An exposed phenylalanine, set among prolines and aspartates in a long loop, was the most distinctive residue of this site on the DNA mismatch repair protein MutS from Acidobacteriota. The binder was a 90-residue helical minibinder. All structures and outcomes here were computed rather than measured, with each effect inferred by comparing modelled interfaces.

Target, possibly a single domain: MTASEDDDFDPNDPFPDPVEIEITDVFDLHTIPPRQVKAVVEEYLLEARARGFTSVRIIHGKGIGVQRDLVRSILARTSWVLSWTDAPPDAGGLGATIVHLDNTMD

Starting binder: QLSISEQLEKNSKRYKKIGENFDKLLEKEGKEKIIEFFEKLFKYNKILVVLMKEELGIDPNEVIKSLKSGDFSIAKKFLNEAAELYISNQ

Co-folded model of the target and the binder:
């Protein structure tokens, strides 16, 4: 009587490979705990650069600017980040930062 | 087309279900297949790995080392906690 409870696990199916996270040119931070934002943003930028993106949008929210300032402090310390701007209104405005990456190096 | 956050949540739930069935998978597939799974997981899910390391102190190299020594407790914790981390932060 446990077949319906175990239908997501099939002992005749091979052990499934992990699914690769598709890295896109947009990262929304709203689900990331504030104390982890530094490490997660640093890793996202590396992954985006490795995939050849030259421009990405990081969505941090408007608030009083704490996350925006944290993100921008990371960008200022990242040697292969060329520049950043506020997002245009239709892409998040003050709640998002457009980041331009130098991906000419491995 | 899922956002990175949606993919993280979906993958974390998938890995939790694998963790709930870990002993059956270990018995059926063997230790070496489990090690291969975690090597691929850490390669393919680097943002999740960073989240788990920062939140729980779980180092991917220590997970692999413990599995090779026959200690499955850290790997089980990784799989079971991934969805809890994500759920608790929504």
């Amino acid at each position: 009587m446990t077949a319906s409870e175990d239908d997501d696990f099939d002992p005749n199916d091979p052990f499934p490979d992990p699914v690769e996270i598709e890295i896109t040119d947009v990262f929304d931070l709203h689900t990331i705990p504030p104390r982890q934002v530094k490490a997660v943003v640093e890793e996202y930028l590396l992954e985006a650069r490795a995939r050849g993106f030259t421009s990405v949008r990081i969505i941090h929210g408007k608030g009083i600017g704490v996350q925006r300032d944290l993100v921008r402090s990371i960008l200022a310390r990242t040697s292969w980040v060329l520049s950043w701007t506020d997002a245009p209104p239709d892409a998040g405005g003050l709640g998002a930062t457009i980041v331009h990456l130098d991906n000419t190096m491995d | 087309q899922l956002s990175i956050s949606e993919q993280l949540e979906k993958n974390s739930k998938r890995y939790k279900k694998i963790g709930e069935n870990f002993d059956k998978l270990l018995e059926k597939e063997g230790k070496e297949k489990i090690i291969e799974f975690f090597e691929k997981l850490f390669k393919y899910n680097k943002i999740l790995v960073v989240l788990m390391k920062e939140e729980l102190g779980i180092d991917p190299n220590e997970v692999i080392k413990s599995l090779k020594s026959g200690d499955f407790s850290i790997a089980k914790k990784f799989l079971n906690e991934a969805a809890e981390l994500y759920i608790s932060n929504q």

Target residues are labelled as MutS or the target's, and all others belong to the binder.

The first variant was p.Ser5Thr, in helix 1, where serine hydrogen-bonded to MutS Thr31 and the Asp28 backbone. Binding probably persisted unchanged, so the starting design remained the running best. Threonine rested against the target's Thr31, perhaps trading hydrogen bonds for comparable packing.

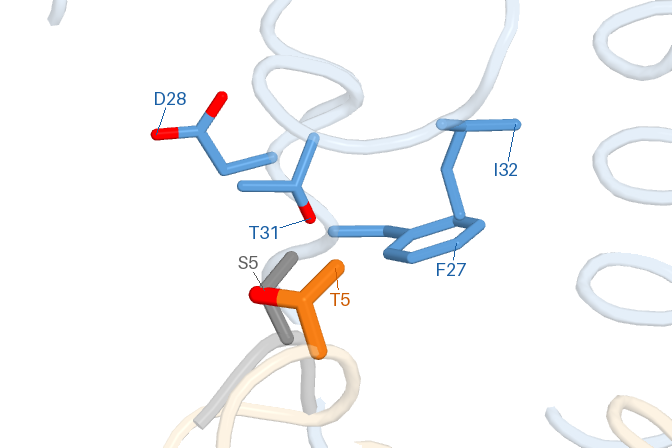
p.Ser5Thr near MutS Asp28 and Thr31, with the old side chain gray, the new one orange and target residues blue. These views use one predicted model apiece and draw its polar contacts as dashes; the text follows the consensus of the predictions, so the two can differ.

In p.Asn21Phe/p.Lys24Asn/p.Phe37Ser, the two helix 1 residues had touched MutS Phe9, while Phe37 in helix 2 covered the target's Phe15 and Pro18. Predicted affinity fell sharply, and the model could not place the binder reliably. Losing the aromatic cover was a plausible cause, though not an isolated one.

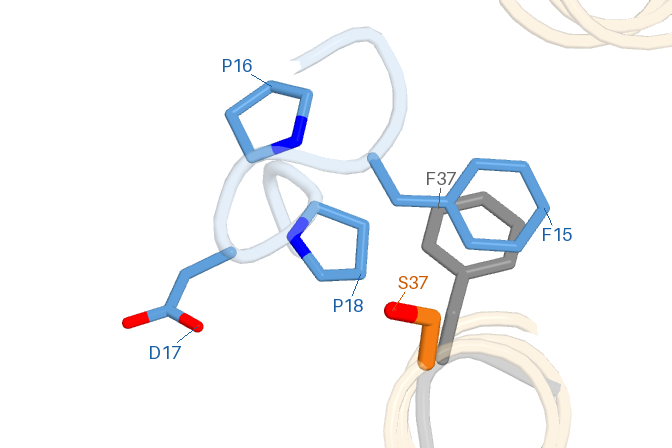
p.Phe37Ser beside MutS Phe15 and Pro18.

Next came p.Ser5Thr/p.Ile18Glu/p.Tyr86Asp. Besides Ser5, it replaced Ile18, which lay against MutS Phe15, and loop residue Tyr86, which grazed MutS Thr31. The change boosted predicted binding and became the running best. Glu18 kept the ring contact, Thr5 and Asp86 touched the target only lightly, and Ile87 gained a backbone hydrogen bond to MutS Thr31. Since p.Ser5Thr alone had been neutral, the other mutations probably contributed, in unknown shares.

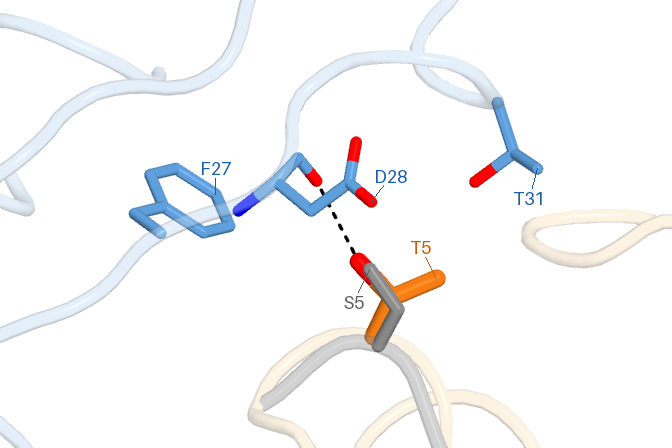
p.Ser5Thr beside MutS Phe27, Asp28 and Thr31.

The p.Lys17Arg variant altered a helix 1 residue that now only brushed MutS Asp8 and Phe9. Its modelled binding was about the same as the running best's, and it was not kept. Arginine formed a salt bridge with MutS Asp6, but Asn11 lost its hydrogen bond to the target's Val19 backbone, possibly cancelling the gain.

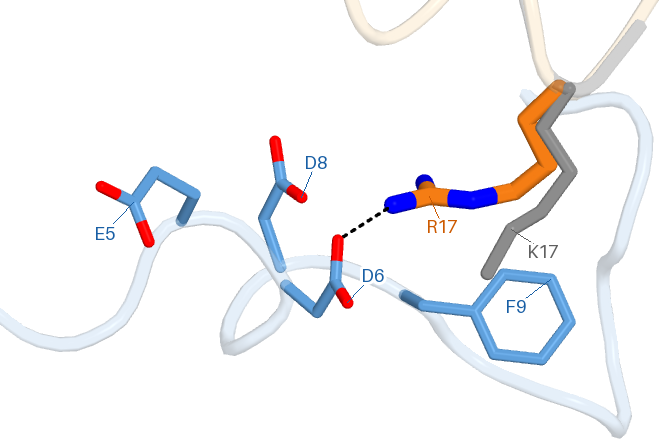
p.Lys17Arg near MutS Asp6, Asp8 and Phe9.

In p.Glu18Lys/p.Lys46Asp, the outgoing residues touched MutS Phe15 and, from helix 3, MutS Glu43 and Glu47. Judged against the running best, the pair conferred greatly diminished predicted binding. Lys18 still met the ring, but Asp46 put a negative charge beside both glutamates, making repulsion the likelier culprit.

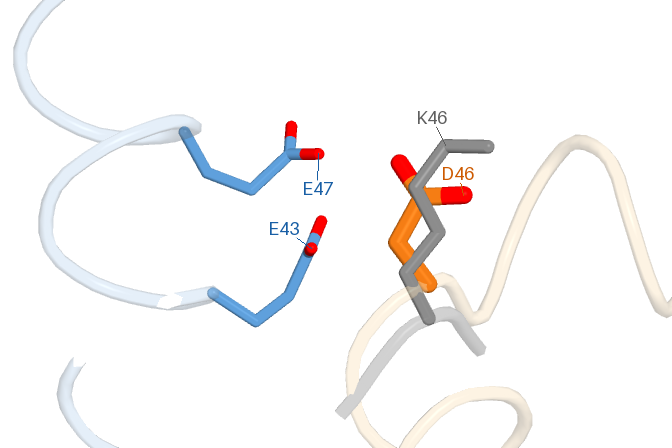
p.Lys46Asp facing MutS Glu43 and Glu47.

The p.Gln7Lys/p.Leu51Gly/p.Glu55Gln variant spanned helices 1 and 3. Gln7 had hydrogen-bonded to the MutS Glu22 backbone, Leu51 packed against MutS Gln36 and Val40, and Glu55 paired with MutS Arg35. Binding probably deteriorated severely, and no dependable complex emerged. Any of these losses could have mattered, and glycine also tends to destabilize helices.

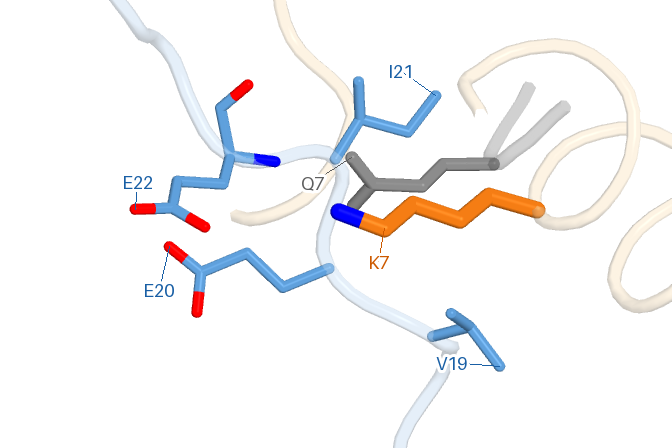
p.Gln7Lys beside MutS Ile21 and Glu22.

With p.Leu8Trp/p.Lys17Glu/p.Glu18Gln, the old residues touched MutS Ile21, Asp8 and Phe9 (lightly), and Phe15, respectively. Predicted affinity decreased. Gln18 gained a hydrogen bond to the MutS Pro14 backbone, but Trp8 found no stable contact and the binder shifted, taking Ile4 off the target's Ile23 and Tyr44. Tryptophan may have been too bulky.

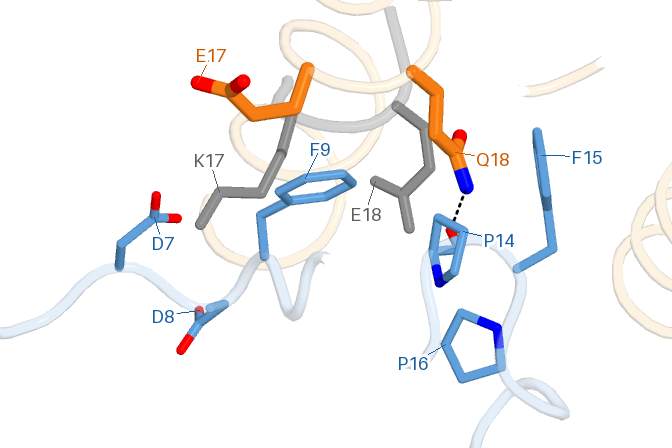
p.Glu18Gln and p.Lys17Glu near MutS Phe9, Pro14 and Phe15.

The p.Glu18Phe mutation put an aromatic ring where glutamate lay against MutS Phe15. Swapped into the running best, it impaired modelled binding. The rings met, but Asn11 and Ile87 lost their hydrogen bonds to the target, suggesting that the rigid side chain disturbed the fit.

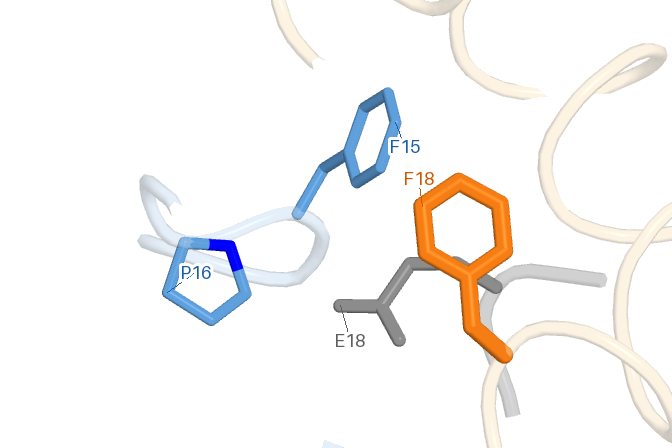
p.Glu18Phe beside MutS Phe15 and Pro16.

In p.Arg14Phe/p.Leu41Met/p.Asn45Phe, Arg14 had rested on MutS Val19 and Leu41 on MutS Pro18, while loop residue Asn45 hydrogen-bonded to the target's Val19 backbone. This variant was predicted to be a far weaker binder and had no trustworthy placement. Phenylalanine could not supply that hydrogen bond, and the added rings may have crowded the site.

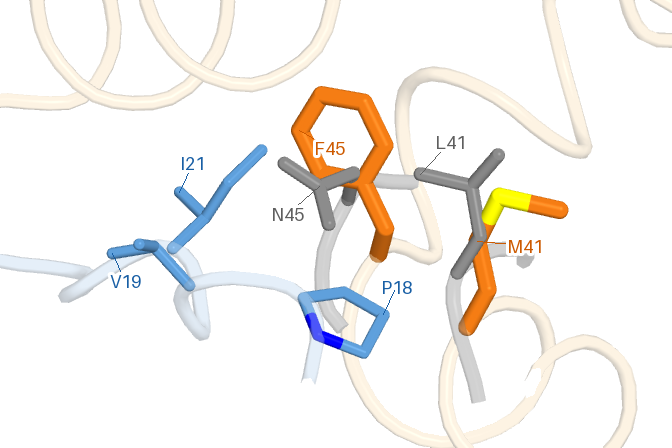
p.Asn45Phe and p.Leu41Met near MutS Pro18, Val19 and Ile21.

The p.Phe37Asn mutation replaced just the ring covering MutS Phe15 and Pro18. It conferred diminished binding in the model. Asparagine hydrogen-bonded to the target's Phe15 and Pro16 backbone but left Pro18, so broad nonpolar contact seemed worth more here than polar bonds.

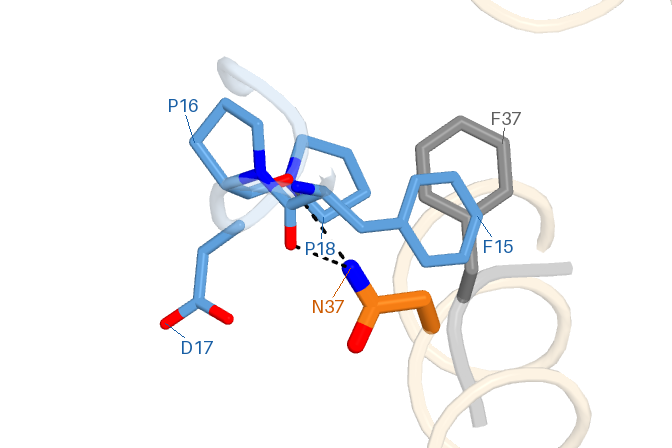
p.Phe37Asn beside MutS Phe15, Pro16 and Pro18.

For p.Glu54Lys/p.Ile87Tyr, which replaced a helix 3 contact with MutS Gln36 and Ala39 and the residue backbone-bonded to MutS Thr31, binding probably deteriorated. Lys54 retained only the target's Ala39, and Tyr87 lost the hydrogen bond. Either loss could have been responsible.

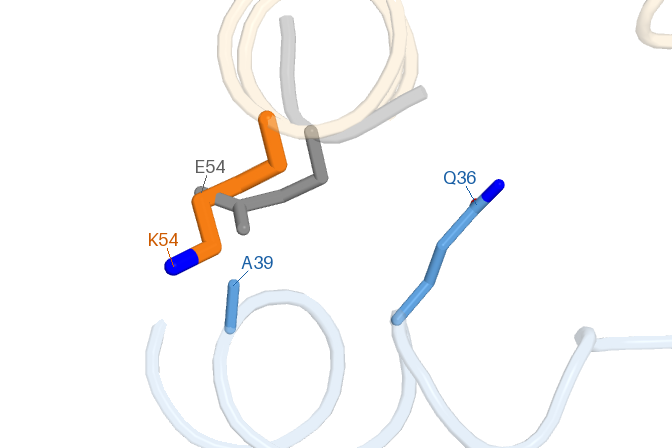
p.Glu54Lys near MutS Gln36 and Ala39.

The p.Thr5Tyr/p.Tyr15Asn/p.Lys17Glu variant changed Thr5, lightly touching MutS Phe27, Asp28 and Thr31, along with Tyr15 on MutS Pro18 and Lys17 near MutS Asp8. Computed affinity dropped steeply, leaving the binder's position uncertain. Crowding at position 5, lost proline packing and added negative charge were all possible causes.

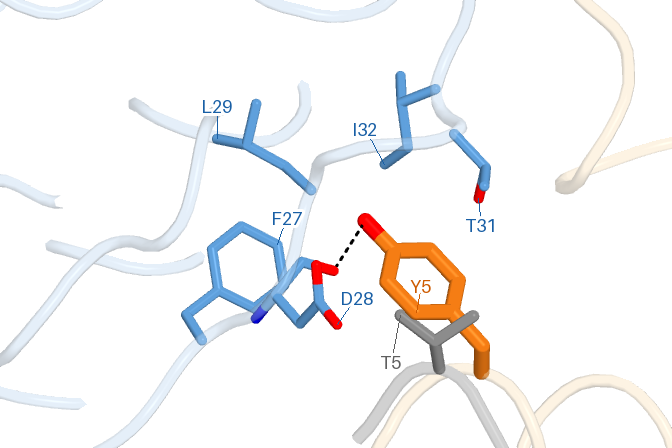
p.Thr5Tyr beside MutS Phe27, Asp28 and Thr31.

Both residues replaced in p.Leu25Met/p.Phe37Val packed against MutS Phe15, with Phe37 also reaching MutS Pro18. The change impaired predicted binding. The new side chains kept those partners, but the hydrogen bonds from Asn11 and Ile87 disappeared. The smaller valine may have let the target loop settle differently.

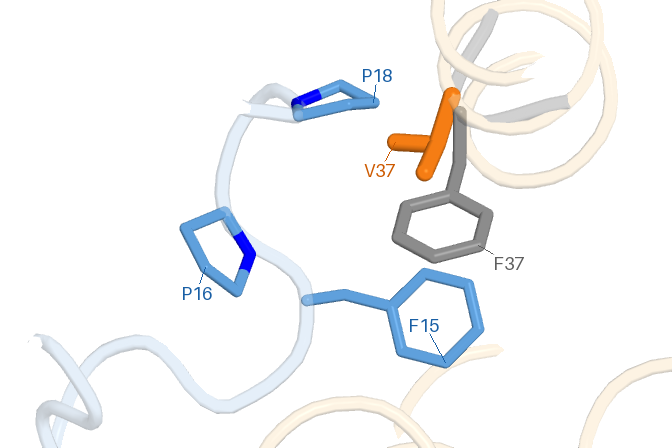
p.Phe37Val beside MutS Phe15 and Pro18.

The p.Leu8Asp variant replaced the leucine resting on MutS Ile21. It was predicted to be much weaker than the running best, with no reliable docking. Placing a carboxylate against a hydrophobic side chain was probably costly.

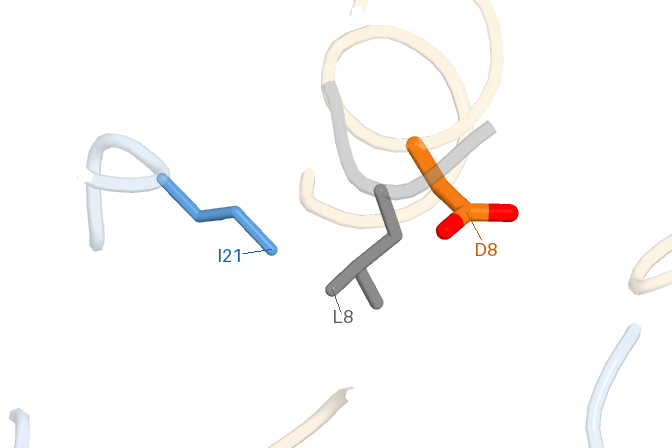
p.Leu8Asp beside MutS Ile21.

In p.Gln7Glu, the original amide had packed against MutS Ile21 and Glu22 and hydrogen-bonded to the latter's backbone. The mutation conferred greatly diminished predicted binding. Glu7 kept only the target's Ile21, and Ile4 lost much of its packing. Glutamate has glutamine's shape but cannot donate a side-chain hydrogen bond, and nearby target acids likely repelled it.

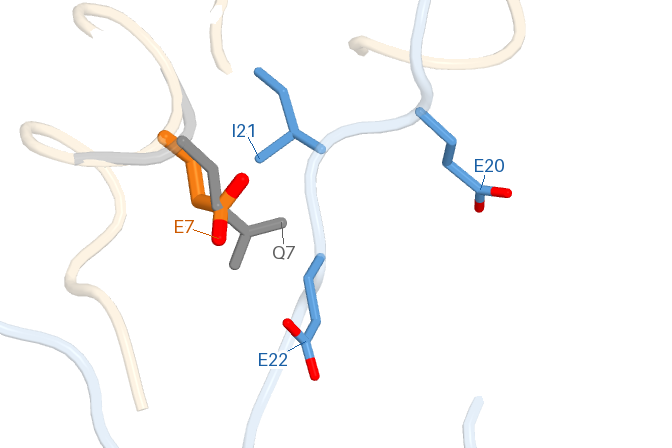
p.Gln7Glu near MutS Glu20, Ile21 and Glu22.

The p.Ile4Leu/p.Phe37Val variant altered Ile4, nestled among MutS Ile23, Phe27 and Tyr44, and the ring over MutS Phe15 and Pro18. Binding probably deteriorated sharply. Leu4 touched the target's Ile21 and Phe27 instead, and Val37 missed Pro18. The other Val37 variant had fared less badly, hinting that isoleucine's shape mattered.

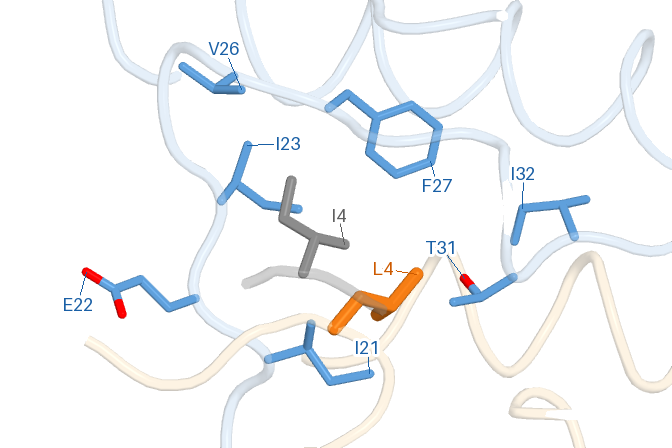
p.Ile4Leu near MutS Ile21, Ile23 and Phe27.

With p.Glu18Asn, a shorter, neutral residue replaced the glutamate against MutS Phe15. Predicted affinity increased, making this the running best. Asn18 kept the ring contact and hydrogen-bonded to the MutS Pro16 backbone, while Asn21 gained a bond to the MutS Pro14 backbone. A compact amide apparently suited this acidic loop's exposed backbone.

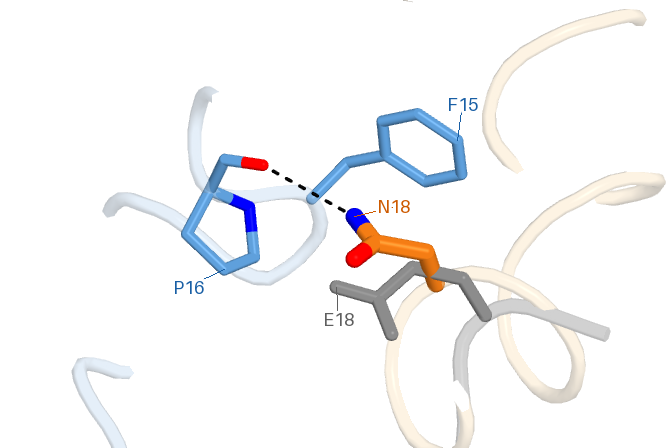
p.Glu18Asn beside MutS Phe15 and Pro16.

The p.Asn45Gln mutation lengthened the residue that hydrogen-bonded to the MutS Val19 backbone and touched MutS Ile21. It boosted modelled binding and was carried forward. Gln45 kept the bond but left the target's Ile21, and binder Tyr44 gained packing on MutS Val19. The extra reach may have eased the local fit.

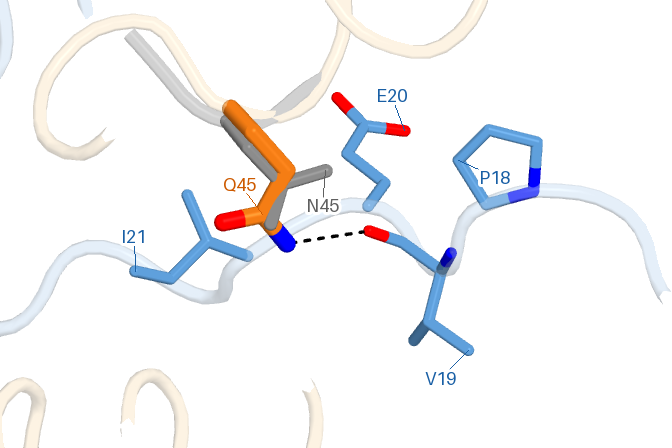
p.Asn45Gln near MutS Val19 and Ile21.

In p.Lys17Arg/p.Val50Ala, Lys17 had touched MutS Asp8 and Phe9, and Val50 in helix 3 packed against MutS Ala39, Val40 and Glu43. This variant was a stronger predicted binder than the running best and replaced it. Arg17 only grazed MutS Pro14 and Ala50 kept just MutS Glu43, while Ile47 gained MutS Val40 and Tyr15 regained MutS Pro18. Alanine may have let helix 3 settle better, but it was never tested alone, and the contacts did not clearly explain the gain.

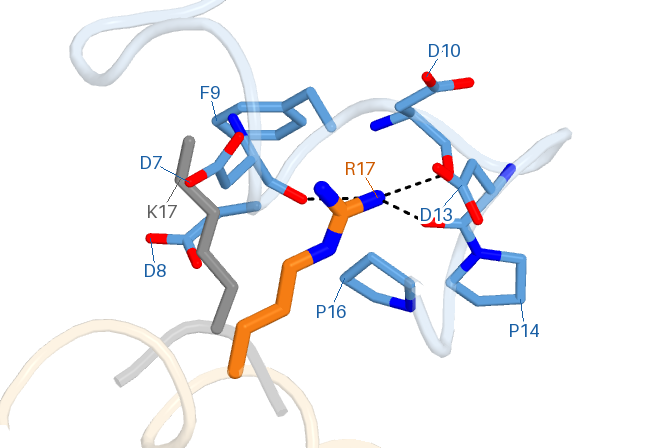
p.Lys17Arg near MutS Asp8, Phe9 and Pro14.

That variant was the overall best, carrying p.Ser5Thr/p.Lys17Arg/p.Ile18Asn/p.Asn45Gln/p.Val50Ala/p.Tyr86Asp. Its interface was modelled confidently, and its predicted binding was far better than the starting design's.

Final binder: QLSITEQLEKNSKRYKRNGENFDKLLEKEGKEKIIEFFEKLFKYQKILVALMKEELGIDPNEVIKSLKSGDFSIAKKFLNEAAELDISNQ

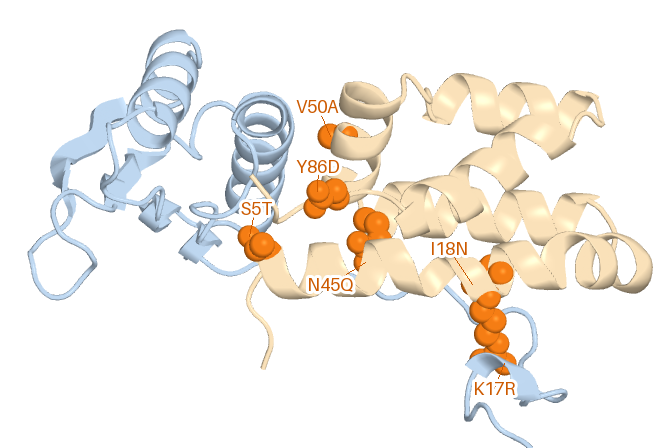
The final complex, with MutS pale blue, the binder pale orange and side chains that differ from the start as orange spheres.

The predictions favored hydrophobic anchors of the right shape: Ile4 among MutS Ile23, Phe27 and Tyr44, Leu8 on MutS Ile21, and Phe37 across MutS Phe15 and Pro18. They favored neutral amides facing the target's backbone, with Gln7 at MutS Glu22, Asn18 at MutS Pro16 and Gln45 at MutS Val19. With less direct evidence, they supported Lys46 beside MutS Glu43 and Glu47, Leu51 on MutS Val40, Glu55 opposite MutS Arg35, and small residues at positions 5 and 50. They argued against acids at 7, 8 and probably 46, against shrinking Phe37, and against aromatic bulk at 18 and possibly at 5, 8 and 45.